Substitutions in a nanobody against a Mesorhizobium PepSY domain protein

The target is a PepSY domain-containing protein from an unclassified Mesorhizobium, or possibly one domain of it: MNDNEADERVAFALGITVEELAELDWDITDNSSDDGLLYSYIVTVQPDGPPHIVDKIDGLDPATLSVHIDANVFDEPDGPEEE

The starting nanobody, numbered sequentially along its chain, is: DVQLVESGGGLVQAGGSLRVSCAASGRTSSLMIMGWFRQAPGKEREFVAAIFTPIDATYYADSVKGRFTISRDSAKNTVYLQMNSLKPEDTAVYYCAASERFSRRGERNPNGYRYWGQGTQVTVSS

This is the structural model for those sequences.
């Protein structure tokens, strides 16, 4: 079974396609309080990723190669017409 | 600052089933990935299965796909590995692993996991 839903949610949050995200080495951590309140997730990409894809990621910090994505990125979307 | 404790290992005949469990304690709310590795004597530790906790997306080694199922009880921070159709070559110490960082390309690599349990022995007799 192909379980790439995590990839789909992250790619959408970064503003790139799943195919483009598949070209990157990336990791994800949560950004939460000590009590477990989730503020966001932090996605970090490796520095030698394809520039034409990395340049598409809005808000990527050039010093850390990281960006915050919304805490609700893995929540169920609001129906099929959300776009 | 996360502790992982495996349980449920034992001796089973080939063709049988066994379920192992991994309970996480400590600072568990930040765990992004939990999984299972195994190591037979004289071999390197090899990936078995993992679960990405925000949506319970699952990943399996080819050698166990269709026979093993990883699952999670999010309320208890416990991960299970249901092992069906067991073969003697499944004999190994099974280790639970976890990390606050999910590396998409590293879920199959032991170096991608920060926390490890002490292991539970699974022995499959012919």
């Amino acid at each position: 079974m192909n379980d790439n839903e995590a990839d789909e949610r992250v790619a959408f949050a970064l503003g790139i396609t799943v195919e483009e995200l598949a070209e990157l080495d990336w990791d994800i951590t949560d950004n939460s309080s000590d009590d477990g309140l989730l503020y966001s997730y932090i996605v970090t990409v490796q520095p030698d990723g394809p520039p034409h894809i990395v340049d598409k990621i809005d808000g990527l910090d050039p010093a850390t190669l990281s960006v915050h994505i919304d805490a609700n990125v893995f929540d169920e979307p609001d129906g099929p017409e959300e776009e | 600052d996360v502790q992982l404790v495996e349980s449920g290992g034992g001796l089973v005949q080939a063709g049988g089933s066994l379920r192992v469990s991994c309970a996480a304690s400590g600072r568990t709310s930040s765990l992004m990935i939990m999984g299972w590795f195994r190591q037979a004597p004289g071999k390197e530790r090899e990936f078995v299965a993992a679960i990405f906790t925000p949506i319970d997306a699952t990943y399996y080694a080819d050698s166990v796909k269709g026979r093993f199922t990883i699952s999670r009880d999010s309320a208890k921070n416990t991960v299970y590995l249901q092992m069906n159709s067991l073969k003697p070559e499944d004999t190994a110490v099974y280790y639970c692993a976890a990390s606050e960082r999910f590396s998409r390309r590293g879920e199959r690599n032991p170096n991608g996991y920060r926390y490890w349990g002490q292991g539970t022995q699974v022995t499959v007799s012919s």

Every structure and every effect on binding described here is computed by a prediction model, not measured.

Trial 1 makes S29Y, A57R, R101T and F102V in the starting nanobody, the first template. Predicted binding is much weaker. In the binder's CDR1 loop, Y29 reaches target S32 through G36, and in CDR2, R57 gains a salt bridge to target D3. In CDR3, however, T101 loses the arginine's contact with target T29, V102 stops packing against target I28, and R105 gives up its hydrogen bond to target A22. These losses may outweigh the gains, and the template stays.

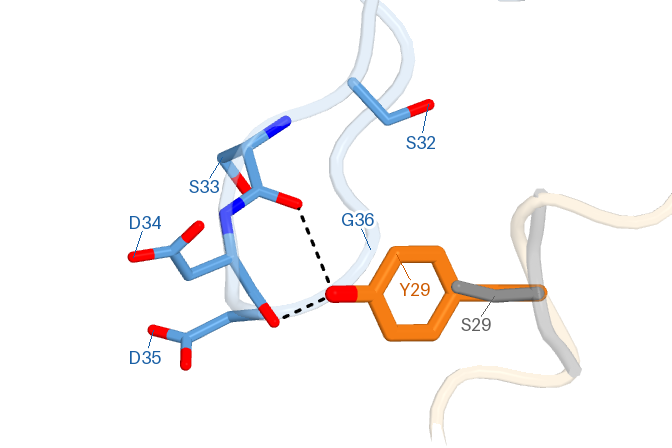
S29Y beside target S32 to G36, with the old side chain gray, the new one orange and target residues blue. Each close-up shows one of several predicted models, with close polar atoms joined by dashes; some don't hold up in repeat predictions, and the text doesn't count them.

Trial 2 combines M32G, Y59I, E100I and R101K, and predicted binding is much weaker. The model cannot place this variant reliably, so only the old contacts offer clues. Binder Y59 and E100 only graze the target, whereas M32 in CDR1 rests against target I28, T29 and Y41. Glycine has no side chain to fill that space, making M32G a plausible but unproven culprit. None of the four is kept.

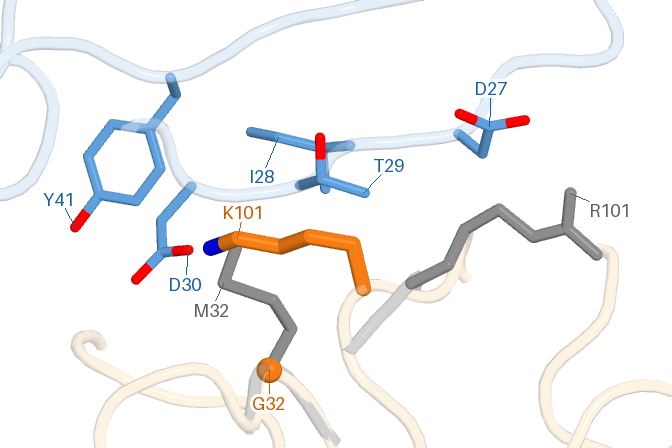
R101K and M32G near target D27 to D30 and Y41, with the variant laid onto the template's pose.

Trial 3 introduces F52L, F102V, S103P and R104D. The result is much weaker predicted binding, with no dependable placement on the target. In the template, binder F102 and R104 make backbone hydrogen bonds to the target strand at I28 and W26, and R104 forms a salt bridge with target D7. Aspartate would bring like charges together, proline could distort the paired backbone, and both phenylalanines lose rings that pack against target I28. Any of these could contribute, and the template is unchanged.

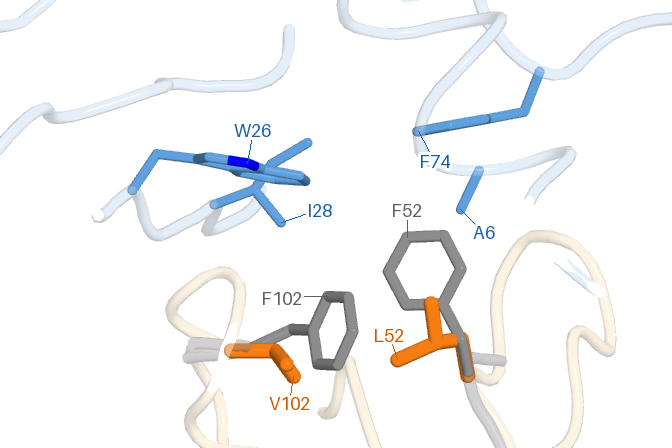
F52L and F102V near target A6, W26, I28 and F74, with the variant laid onto the template's pose.

Trial 4 makes I55M in CDR2, and predicted binding is stronger. The binder's isoleucine lies against target E5, A6 and F74. Methionine keeps those partners and also reaches R9 on the target helix, while neighboring binder P54 picks up target Y41. A longer, unbranched side chain probably fits this surface better, since even charged residues like glutamate and arginine offer nonpolar stems to pack against. This variant becomes the template.

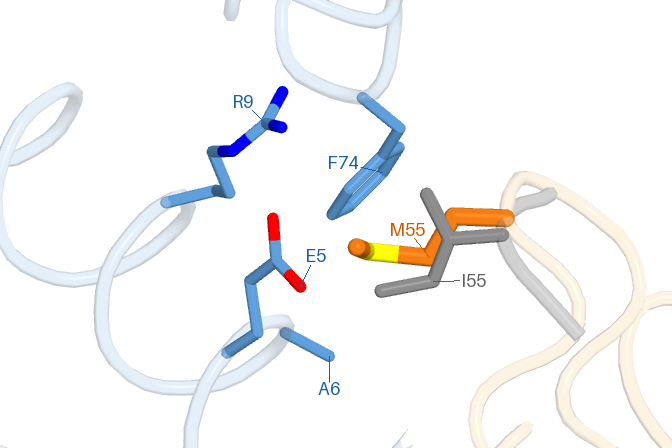
I55M with target E5, A6, R9 and F74.

Trial 5 brings together F52M, M55L, E100R and R105K, giving weaker predicted binding. Binder L55 touches the same residues as the methionine, R100 stays at the margin, and K105 preserves the arginine's salt bridge to target D25. The clearest loss is at binder position 52, which still meets target A6 and F74 but no longer I28. A flat ring may fill this hydrophobic patch better than a flexible chain, though the trial does not isolate it. The set is discarded.

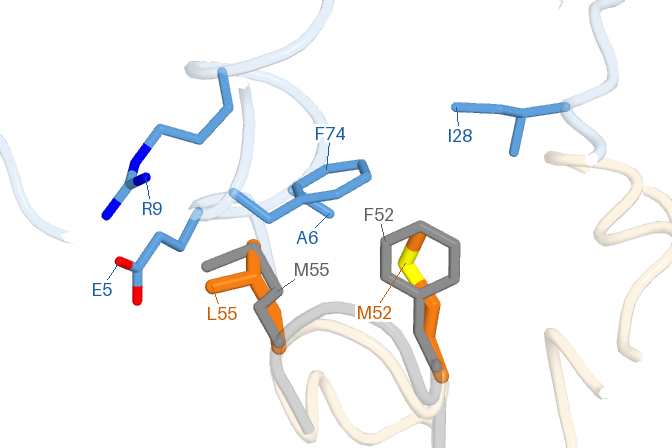
M55L and F52M with target E5, A6, R9, I28 and F74.

In trial 6, M32P leaves predicted binding weaker. The binder's methionine spans target I28, T29 and Y41, while proline only brushes I28. Its short ring folds back onto its own backbone, so the likely cost is lost packing, perhaps with some change in the shape of CDR1. The template keeps M32.

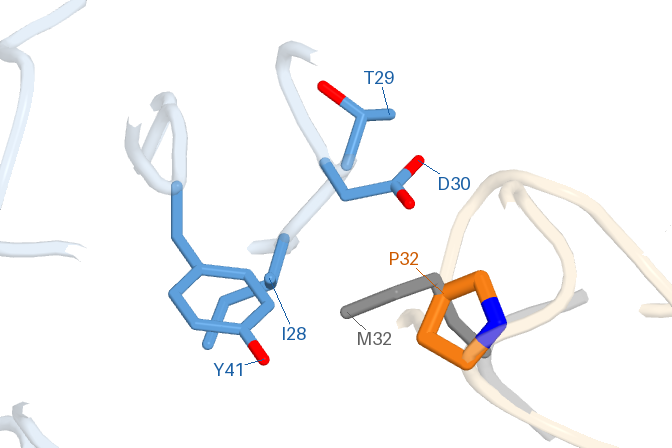
M32P with target I28, T29, D30 and Y41.

Trial 7 makes S29R, S30Q, M32K and T58F. Predicted binding comes out weaker. Binder K32 gains a salt bridge to target D30 and still touches Y41, but leaves I28 and T29. Binder Q30 loses the serine's hydrogen bond to target D30, R29 reaches target G36, and F58 remains peripheral. The new charge pair apparently does not repay the lost packing and hydrogen bond, so the template stands.

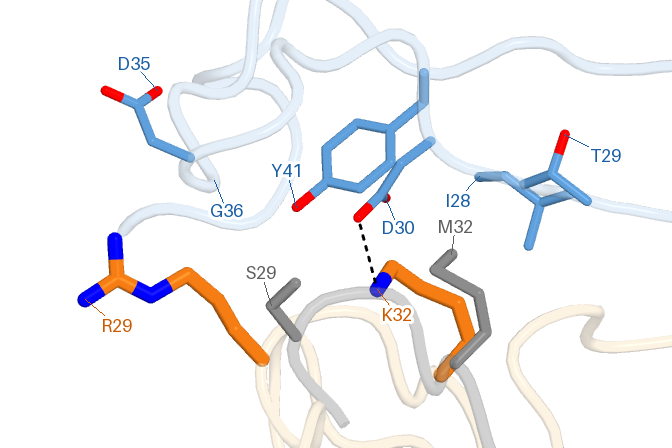
M32K and S29R with target I28 to D30, D35, G36 and Y41.

Trial 8 makes R101V, and predicted binding is about the same. In the current template, binder R101 lies across target D27 and T29 and forms a salt bridge with D27. Valine keeps the packing without the charge, and binder S103 gains a hydrogen bond to target D27. Either the salt bridge is worth little or the new bond compensates for it. R101 stays.

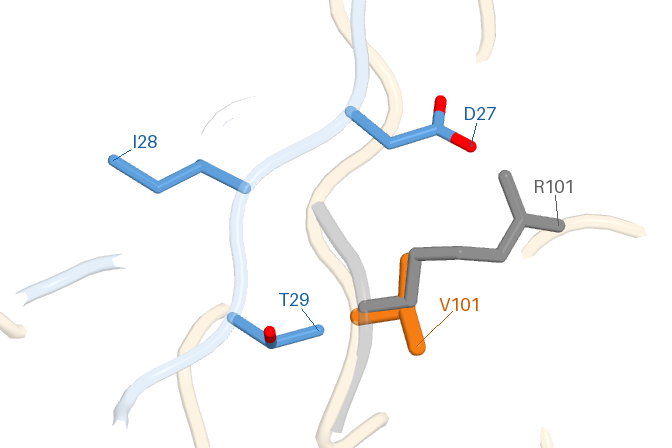
R101V over target D27, I28 and T29.

With I33V in trial 9, predicted binding is essentially unchanged. Although this CDR1 position sits next to binder M32, neither isoleucine nor valine makes lasting contact with the target. Removing a methyl group here probably leaves the interface undisturbed, and the template retains I33.

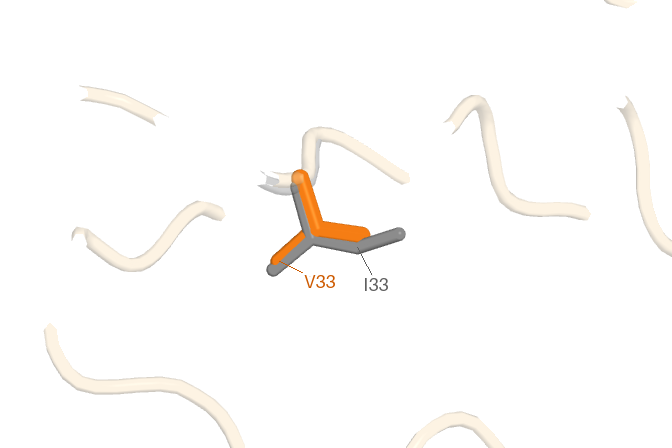
I33V, with no target residue close enough to be drawn.

Trial 10 makes F102V alone, and predicted binding is much weaker. The binder's backbone hydrogen bond to target I28 survives, but valine no longer packs against that residue, and binder F52 loses touch with it too. Backbone pairing therefore seems insufficient without a large side chain covering the hydrophobic I28. F102V is also present in trials 1 and 3 and could explain much of their decline. F102 is retained.

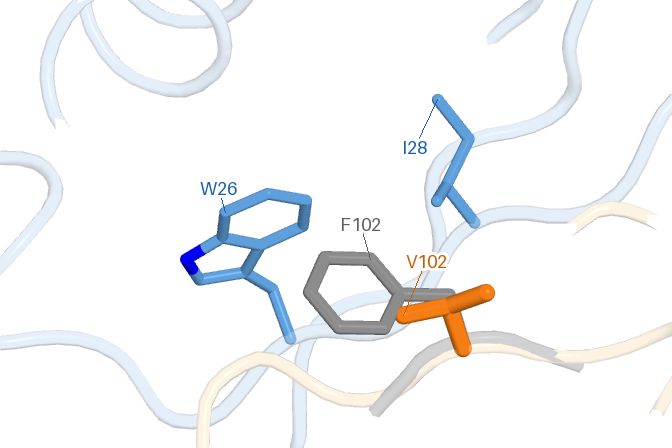
F102V with target W26 and I28.

Trial 11 makes P54K in CDR2, for weaker predicted binding. Like the proline, the binder's lysine touches target Y41 and F74. The losses appear elsewhere: binder S30 drops its hydrogen bond to target D30, and binder F52 parts from target I28. Proline's rigidity may hold the loop in a shape that seats the binder well, and its nonpolar ring may suit the aromatic neighbors better than a charge does. P54 stays.

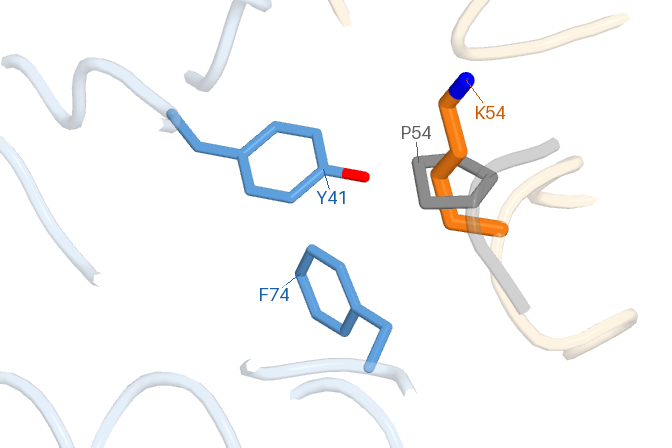
P54K with target Y41 and F74.

Trial 12 combines S29T, Y59T, R101K and S103F, and predicted binding is stronger. Binder F103 packs against target D27, which the serine only skims, and binder R105 adds a hydrogen bond to the backbone of target E23. Binder T29 remains marginal and T59 largely withdraws from target D3. The salt bridges from binder positions 101 and 105 to target D27 and D25 disappear, as does binder F52's contact with target I28, so none appears essential. Better coverage of the strand by F103 is a reasonable guess at the gain, but no substitution is isolated. All four enter the template.

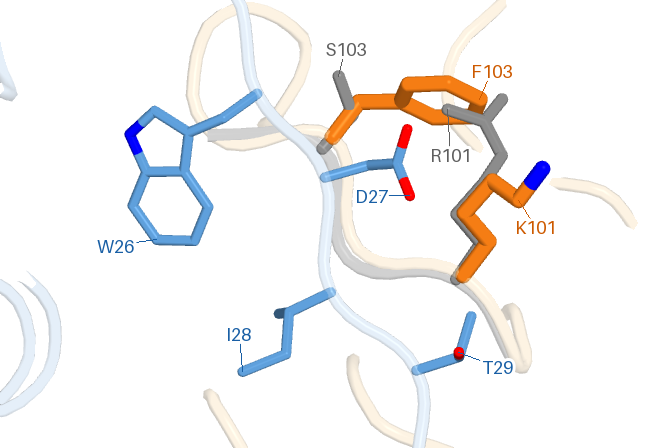
R101K and S103F with target W26 to T29.

Trial 13 reverses one of them with K101R. Predicted binding hardly changes. Both binder side chains lie on target D27 and T29. Arginine restores the salt bridge to D27, and binder M55 also touches target M1. Together with trial 8, this suggests that the salt bridge adds little and that R101K is not the source of the preceding gain. The template keeps K101.

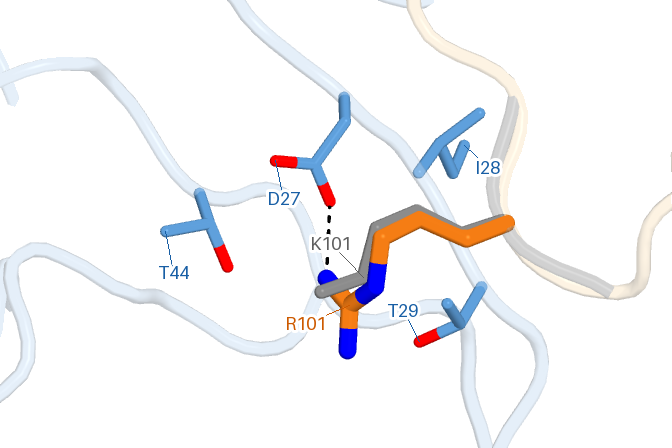
K101R with target D27, I28, T29 and T44.

Trial 14 makes M32F, P54A, K101E and F102L. Predicted binding is much weaker, and the model finds no trustworthy arrangement for the complex. Binder positions 32, 54 and 102 have each proved sensitive when changed alone. Here a rigid ring may crowd M32's place against target I28 to D30 and Y41, while alanine and leucine offer less surface than the residues they replace. Binder E101 would also put a negative charge beside target D27. The causes cannot be separated, and the template holds.

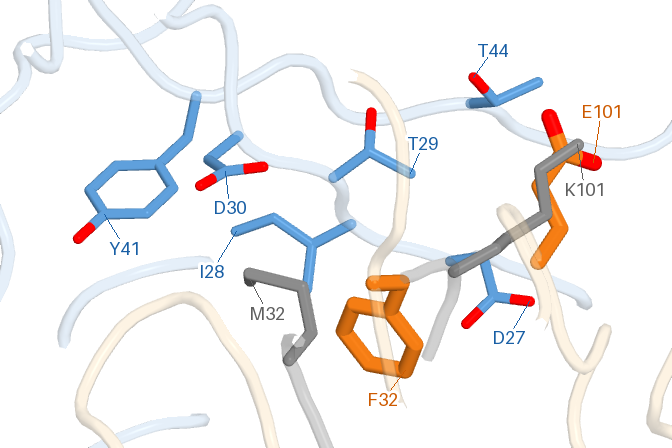
M32F and K101E with target D27 to D30, Y41 and T44.

Trial 15 introduces M32L, F52Q, M55V and R105M, yielding much weaker predicted binding and no reliable docking. Glutamine puts a polar group where binder F52 meets target A6 and F74, and leucine and valine lack the reach of the methionines. Binder M105 also lacks the guanidinium group with which arginine can donate hydrogen bonds to the target backbone at A22 to L24. Several losses may add up, and nothing is carried forward.

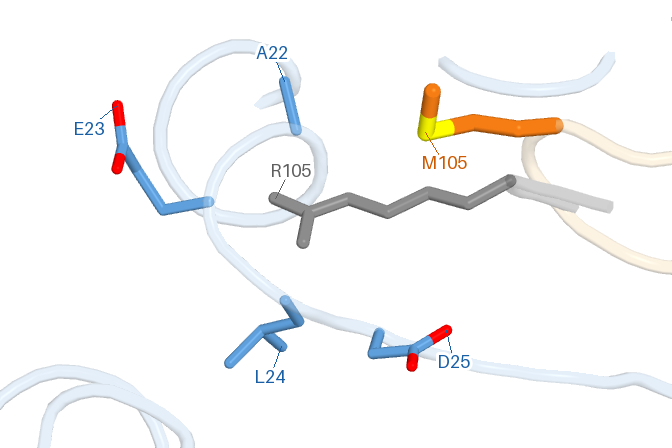
R105M with target A22 to D25.

In trial 16, T29H, P54L, D56I and R105W make predicted binding much weaker, and the binder's position is again uncertain. Binder T29 and D56 have little or no contact with the target, so suspicion falls on the other two. Leucine removes the constraint of binder P54 beside target Y41 and F74, and bulky, neutral tryptophan seems a poor replacement for binder R105 against target A22 to D25. The template is left as it is.

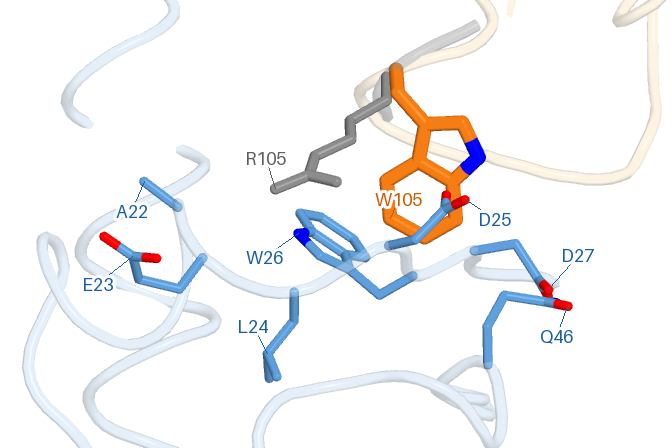
R105W near target A22 to D27 and Q46, with the variant laid onto the template's pose.

The best design is the template from trial 12, carrying S29T, I55M, Y59T, R101K and S103F. Its interface is modelled with confidence, and its predicted binding is much stronger than the starting nanobody's. Its sequence is: DVQLVESGGGLVQAGGSLRVSCAASGRTTSLMIMGWFRQAPGKEREFVAAIFTPMDATTYADSVKGRFTISRDSAKNTVYLQMNSLKPEDTAVYYCAASEKFFRRGERNPNGYRYWGQGTQVTVSS

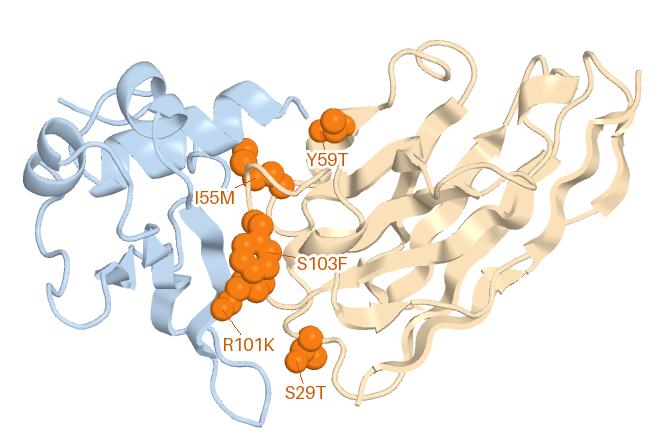
The final complex, with the target pale blue, the binder pale orange and the side chains that differ from the start as orange spheres.

The predictions favor a binder that pairs with the target strand at W26 and I28 and covers the hydrophobic surface around I28, Y41 and F74. Single substitutions give the firmest guidance: a large aromatic ring at binder position 102, a long nonpolar methionine at 32, proline at 54, and methionine at 55 reaching along the target helix to R9. Less directly, the predictions support binder F52 against target A6 and F74, F103 over target D27, and a small hydrogen-bonding S30 facing target D30. They also support keeping binder R104 for its salt bridge to target D7 and R105 for the target backbone at A22 to L24, though neither is tested alone.

Binder position 101 tolerates arginine, lysine or valine, and position 33 accepts valine. The predictions discourage shrinking binder residues 32 or 102 and replacing P54, and, more tentatively, placing acidic side chains opposite target D7 or D27. Although the target is acidic, they give no reason to trade close nonpolar packing for another salt bridge.